# Side-chain replacements in a minibinder for a Bacillales integrase

The surface this minibinder covers on a Bacillales integrase includes two largely hydrophobic helical patches, along with strands and loops that offer backbone hydrogen bonds.

Target sequence: MRTVGIDIELKQTFTGVNLSYNFILNYIGYDVDRIEQAIKEMQAPVSLESYIKAFTIHELGHALDRKALMDSLTKTIEYHEMKKTHTIYEQYNDYTLLAMLIEEHQMNIGFEETAWANAAKLNLEYGIVDWESFEKVKDQGMSTYMDLYLKDMQQYNKLLAEQTGQIA

Starting binder, 70 residues: RRRRSRPSRRLLRRLRPIWVEQFGVEPNDDPSLPPPPEEYLRHPEYADLVARTRPGDLPELMRAFAAPSN

Structure prediction before any mutation:
Amino acid sequence: MRTVGIDIELKQTFTGVNLSYNFILNYIGYDVDRIEQAIKEMQAPVSLESYIKAFTIHELGHALDRKALMDSLTKTIEYHEMKKTHTIYEQYNDYTLLAMLIEEHQMNIGFEETAWANAAKLNLEYGIVDWESFEKVKDQGMSTYMDLYLKDMQQYNKLLAEQTGQIA
Amino acid sequence: RRRRSRPSRRLLRRLRPIWVEQFGVEPNDDPSLPPPPEEYLRHPEYADLVARTRPGDLPELMRAFAAPSN
């Protein structure tokens, strides 16, 4: 059996997210109902076994980056409180608030890139999942973050252009 | 009602061997949250946020600090 030497709890959740790493409580959450649906949404299909192996080492990749996630706590709290105190309309129509959402996207993409890099190192060392399946799962996981970021960047560039035009 | 959870129970039976055999970890299906590690109780901003949060809202707050995969 291949044991990666990381002592982390694996807990059932009902969050609507397939797998997650909670850096405060230090556990990997899994939502069985969401996993069942999410694997069907894969653009490049993989086996259930490969899907779970790839996402599990991805969450372990976050766990290896726990210190950096904890160092982000002040910013994470700021983003959380801004989103609780403004409507979605206000967030999307005030370039200062939208810049905070873009900053959050950039931070989250950075954490995902690190988690997948760590996952790749784990897979190289322990041979957990075939590399073709690993890349398919990674590409699917990253595409969601990139799509949300690009959408909000388009709106931010629109607001920024409107403010510059008003000055002119 | 008993049929509503059948696919989830079937899938969990398939997932468990993967986690046990490959990772040496037993999935825990108890929905209760573990207590925060003591090191986080010393973070003034986190401790303040928890203190300002209603007990019923704490599970949602704890989930806000997850790095989800989707």

All structures and effects on binding are computed with a model, not measured. Each variant is compared with the parent sequence, the best design up to that point.

## Leu11 to Phe

Q: What does Leu11 to Phe do in the binder's first helix?

A: The modelled interface holds steady. Phenylalanine keeps leucine's contacts with target Val32, Glu36 and Leu48 and also reaches Ile35, without evident benefit.

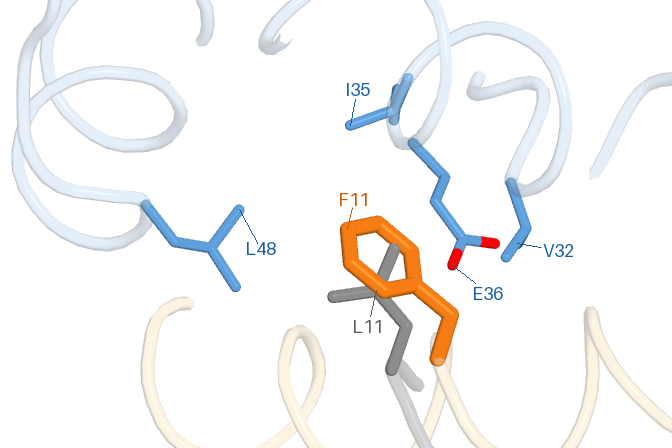
Leu11 (gray) to Phe (orange), with target Val32, Ile35, Glu36 and Leu48 in blue. Only one of the repeated predictions is pictured each time, with dashes for its possible hydrogen bonds; only those that persist from model to model count as bonds in the text.

## Arg52 to Thr and Asn70 to Gln

Q: How do Arg52 to Thr, in the third helix, and terminal Asn70 to Gln fare?

A: The modelled interface changes little. Threonine gives up the salt bridge to target Glu81, while the longer glutamine reaches target Phe55 and Gly141.

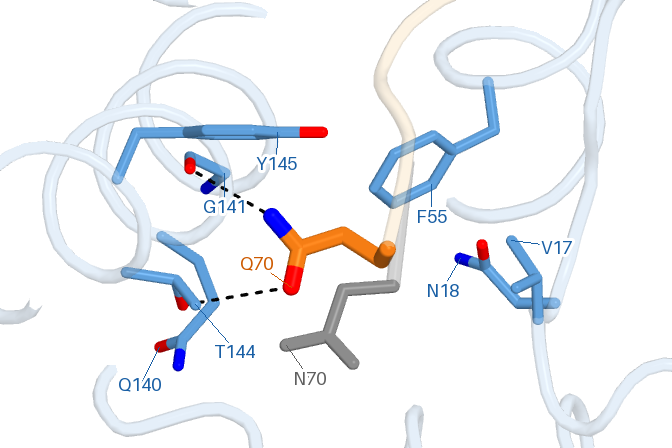
Asn70 to Gln beside target Asn18, Phe55, Gly141 and Thr144.

## Pro7 to Ala and Asn28 to Asp

Q: What follows from Pro7 to Ala with Asn28 to Asp?

A: The modelled interface stays level. Either residue at position 7 only grazes target Glu36. In the binder's loop, Asp28 trades a hydrogen bond to target Glu9 for a salt bridge to Lys11, preserving the backbone pairing.

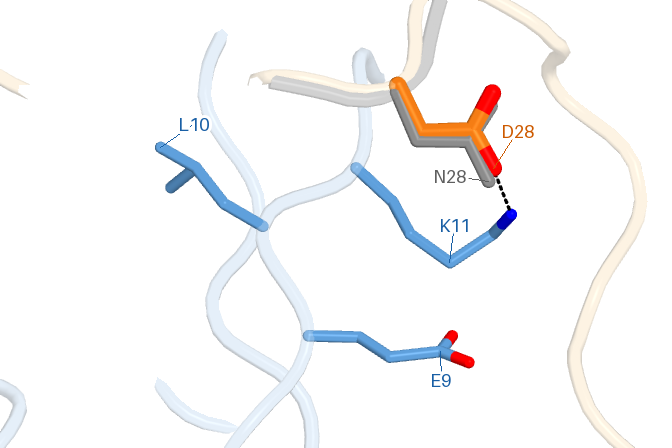
Asn28 to Asp near target Glu9, Leu10 and Lys11.

## Trp19 to Tyr and Pro34 to Ile

Q: What about Trp19 to Tyr in the first helix, plus Pro34 to Ile in the following loop?

A: The modelled interface deteriorates. Tyrosine still hydrogen-bonds to target Thr56, but its smaller ring misses target Tyr30. Isoleucine loses proline's packing against target Lys11, Leu25 and Tyr27, and nearby backbone bonds to Lys11 disappear. Either replacement could be responsible.

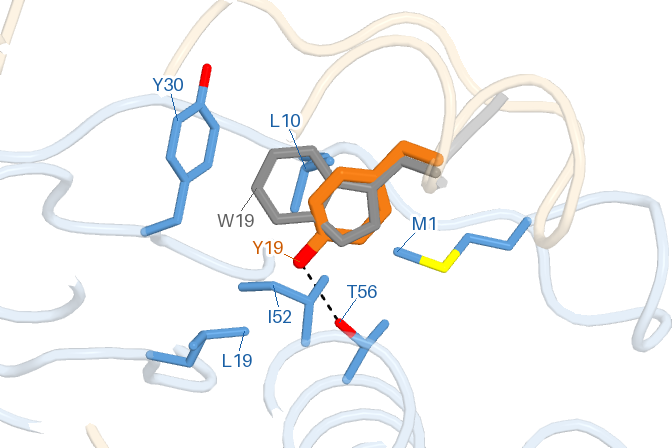
Trp19 to Tyr among target Leu10, Tyr30, Ile52 and Thr56.

## Pro7 to Ala and Pro31 to Asp

Q: Does pairing Pro7 to Ala with Pro31 to Asp matter?

A: The modelled interface is much the same. Ala7 remains peripheral, and Asp31 meets target Phe14, whereas the loop's proline only brushes target Lys11.

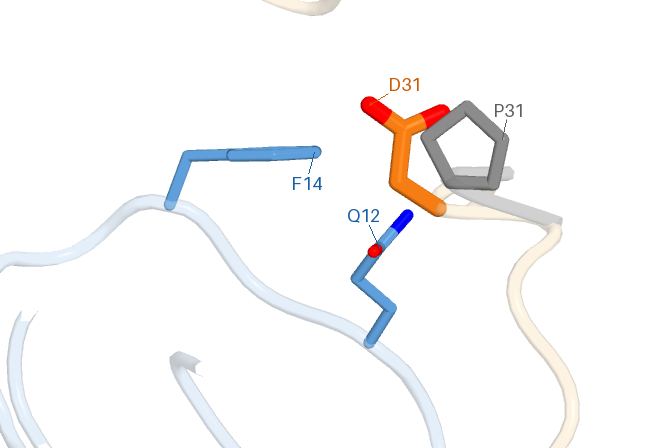
Pro31 to Asp beside target Gln12 and Phe14.

## Leu33 to Met and Ala66 to Ile

Q: How do the loop replacements Leu33 to Met and Ala66 to Ile perform?

A: They leave the modelled interface about even. Methionine loses contact with target Leu25, while isoleucine rests against target Ser20 and Asn22, which alanine scarcely reaches. A loss and a gain may cancel.

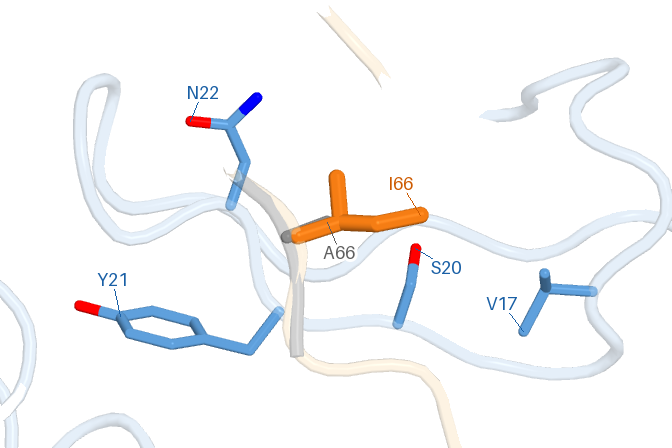
Ala66 to Ile near target Ser20, Tyr21 and Asn22.

## Phe23 to Asn

Q: What happens with Phe23 to Asn in the binder's first helix?

A: The modelled interface deteriorates sharply. Phenylalanine nestles among target Lys53, Thr56, Ile57, Leu60 and Ile128; with asparagine, the binder cannot be placed reliably. A small polar amide probably suits this greasy pocket poorly.

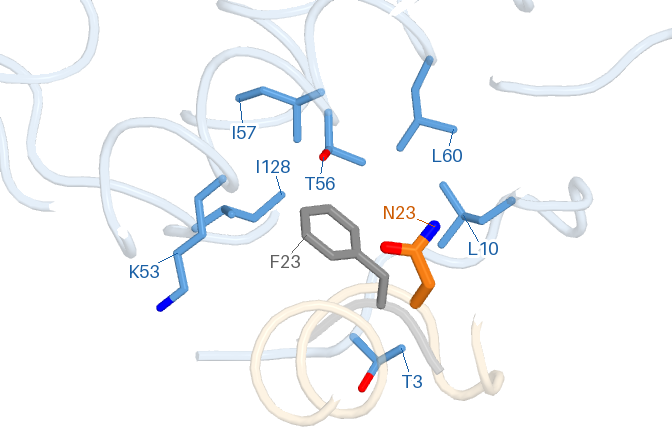
Phe23 to Asn among target Lys53, Thr56, Ile57, Leu60 and Ile128.

## Pro68 to Ile

Q: What is the effect of Pro68 to Ile in the binder's tail?

A: The modelled interface hardly shifts. Proline's contact with target Val17 and backbone bond to Tyr145 give way to glancing contacts, apparently at little cost.

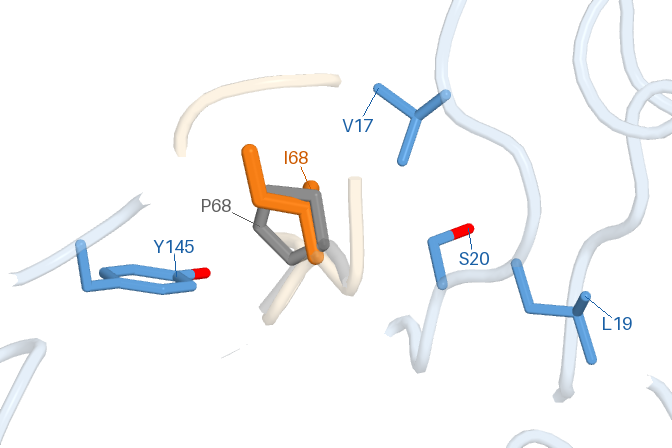
Pro68 to Ile beside target Val17 and Tyr145.

## Ser69 to Phe

Q: And Ser69 to Phe, one position along?

A: The modelled interface remains comparable. Serine's hydrogen bonds to target Leu19, His58 and Glu59 vanish, while Phe69 touches target Val17 and bonds through its backbone to Tyr145. The contacts do not explain this tolerance.

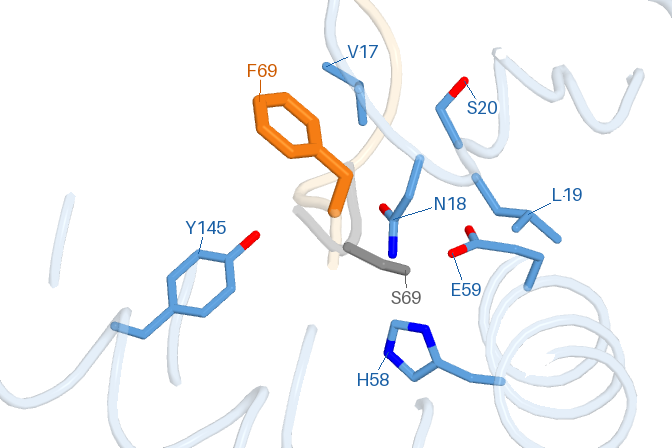
Ser69 to Phe near target Val17, His58, Glu59 and Tyr145.

## Pro34 to Lys

Q: What does adding a charge through Pro34 to Lys do?

A: The modelled interface is essentially unchanged. A salt bridge to target Glu9 replaces packing against Lys11, Leu25 and Tyr27. It may supply compensation that the earlier isoleucine cannot.

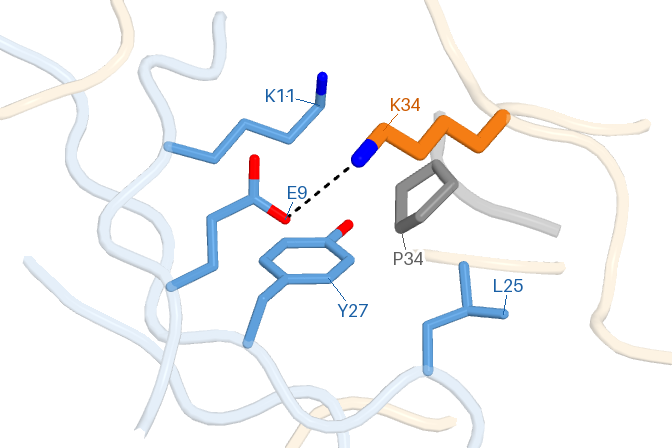
Pro34 to Lys with target Glu9, Lys11, Leu25 and Tyr27.

## Glu45 to Thr

Q: How does Glu45 to Thr fare in the third helix?

A: The modelled interface holds level. Threonine, like glutamate, hydrogen-bonds to target Thr74 and additionally touches Leu73, so the charge seems dispensable.

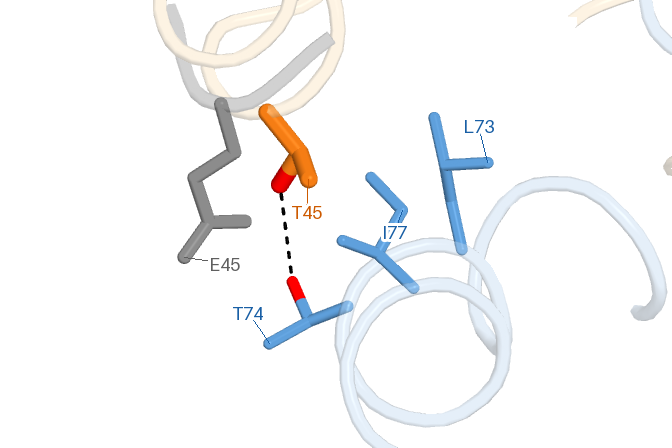
Glu45 to Thr beside target Leu73, Thr74 and Ile77.

## Pro36 to Ile and Ala66 to Ile

Q: What comes of combining Pro36 to Ile and Ala66 to Ile, both in loops?

A: The modelled interface improves, and both replacements enter the parent sequence. Ile36 largely withdraws from target Leu25, while Ile66 again lies against target Ser20 and Asn22. Binder Tyr46 also gains contact with target Ile77, and binder Ala67 with target Tyr21. Ile66 may fill space that alanine leaves empty, but neither replacement is tested alone.

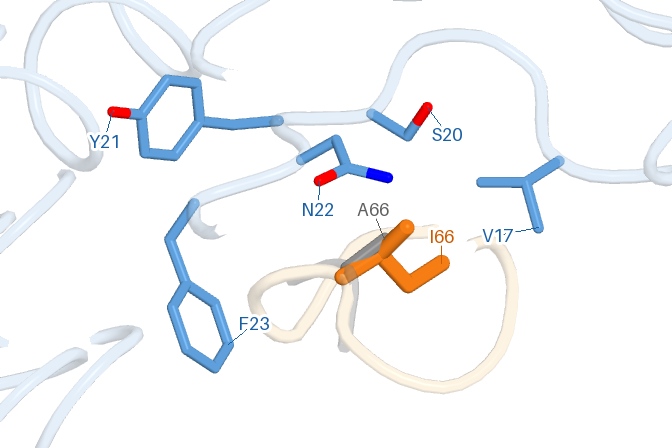
Ala66 to Ile with target Val17, Ser20, Tyr21 and Asn22.

## Leu11 to Trp and Ala67 to Leu

Q: What does the extra bulk of Leu11 to Trp and Ala67 to Leu bring?

A: With this pair, the modelled interface deteriorates. Tryptophan leaves target Val32, gaining Ile39 and a hydrogen bond to Glu36. Leu67 keeps the backbone pairing with target Tyr21 but no longer packs against it. Crowding at either site is a possible cause.

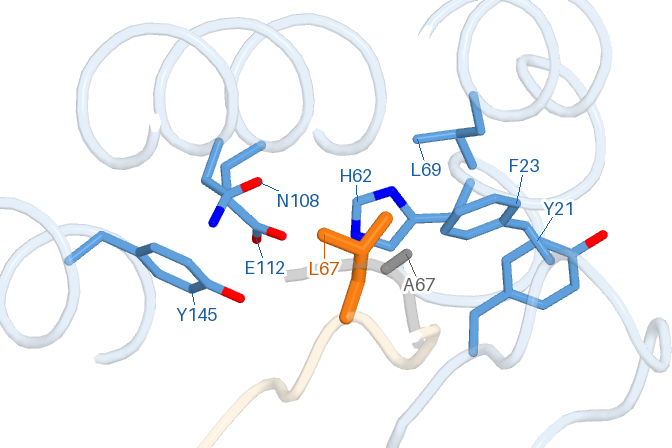
Ala67 to Leu among target Tyr21, His62 and Leu69.

## Tyr40 to Pro

Q: What happens with Tyr40 to Pro in the second helix?

A: The modelled interface improves, so Pro40 is carried forward. Proline keeps contact with target Ile24 and Met70 but loses Leu73 and tyrosine's hydrogen bonds to target Arg66 and Phe23. Binder Pro37 now meets target Leu25. Contacts alone do not explain the gain; proline's rigid ring may favor a suitable backbone shape.

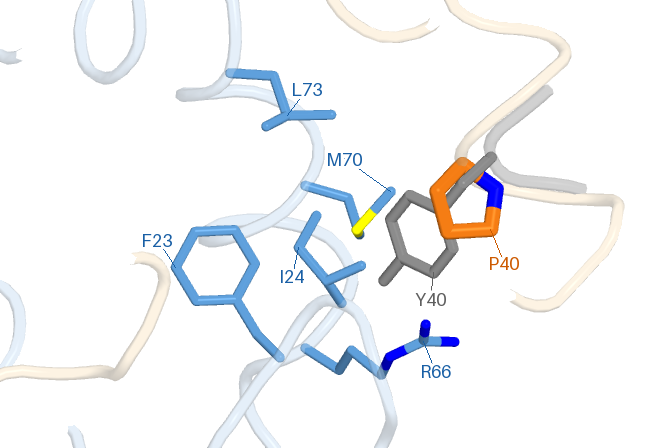
Tyr40 to Pro near target Ile24, Arg66, Met70 and Leu73.

## Tyr46 to Phe

Q: Does removing a hydroxyl from the third helix, through Tyr46 to Phe, matter?

A: Yes, the modelled interface improves, and Phe46 joins the parent sequence. Both rings contact target Ile24, Leu73 and Ile77. Burying a hydroxyl without a hydrogen-bond partner is costly, so phenylalanine plausibly suits this nonpolar patch better.

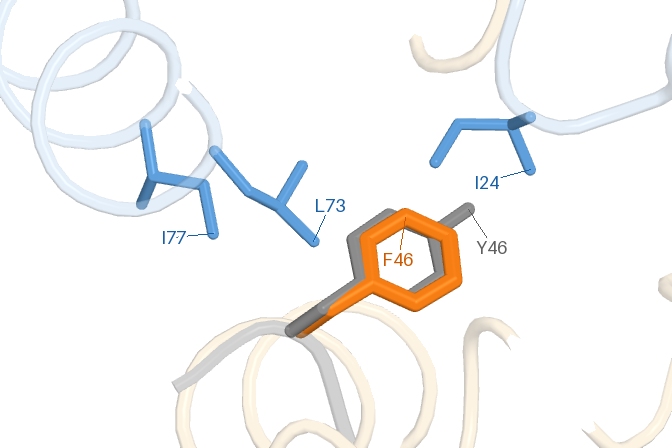
Tyr46 to Phe against target Ile24, Leu73 and Ile77.

## Phe23 to Leu and Arg52 to Ala

Q: How does the binder fare with Phe23 to Leu and Arg52 to Ala?

A: The modelled interface stays about the same. Leucine retains target Met1, Thr56 and backbone bonds to Arg2 and Thr3, but loses Lys53, Ile57, Leu60 and Ile128. Alanine drops the salt bridge to target Glu81. Given the asparagine result, hydrophobicity seems more important than aromaticity at binder position 23.

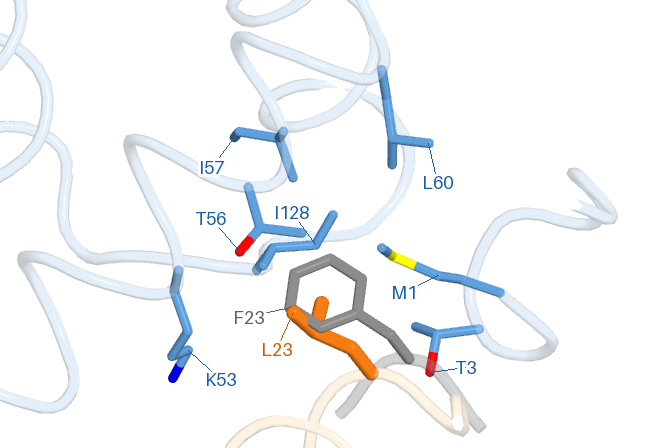
Phe23 to Leu with target Met1, Thr56, Ile57 and Leu60.

## Asn70 to Gly

Q: What does removing the terminal side chain, Asn70 to Gly, do?

A: The modelled interface shows no clear change. Asparagine leans on target Phe55 and glycine merely skims it, suggesting that this contact contributes little.

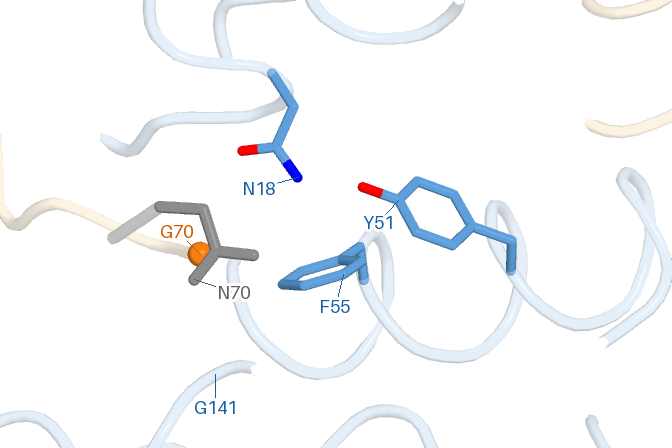
Asn70 to Gly near target Asn18, Phe55 and Gly141.

## The resulting design

The best design carries Pro36 to Ile, Tyr40 to Pro, Tyr46 to Phe and Ala66 to Ile. Its modelled interface improves greatly over the start and is predicted with confidence.

Final sequence: RRRRSRPSRRLLRRLRPIWVEQFGVEPNDDPSLPPIPEEPLRHPEFADLVARTRPGDLPELMRAFIAPSN

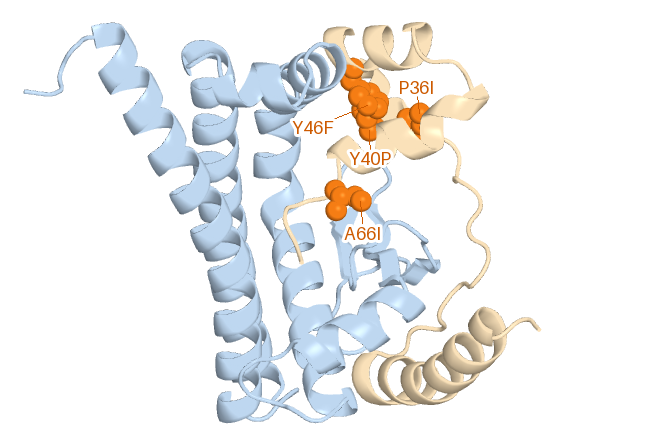
The final complex, with the target pale blue, the binder pale orange and the replaced side chains as orange spheres.

## What this target wants from a binder

The predictions favor a hydrophobic face on the binder's first helix: Leu11, Leu15, Ile18, Trp19 and either Phe or Leu at position 23. At the other patch, around target Ile24, Leu73 and Ile77, they favor binder Phe46 over tyrosine, with Phe65 sharing that surface and proline at position 40. Binder Ile36 and Ile66 are supported only as a pair.

Binder positions 28, 65 and 67 pair with the target's backbone, while positions 45, 52 and 68 to 70 tolerate the replacements tried. The predictions most strongly disfavor polar asparagine at binder position 23. They also argue against combining binder Tyr19 with Ile34, or Trp11 with Leu67.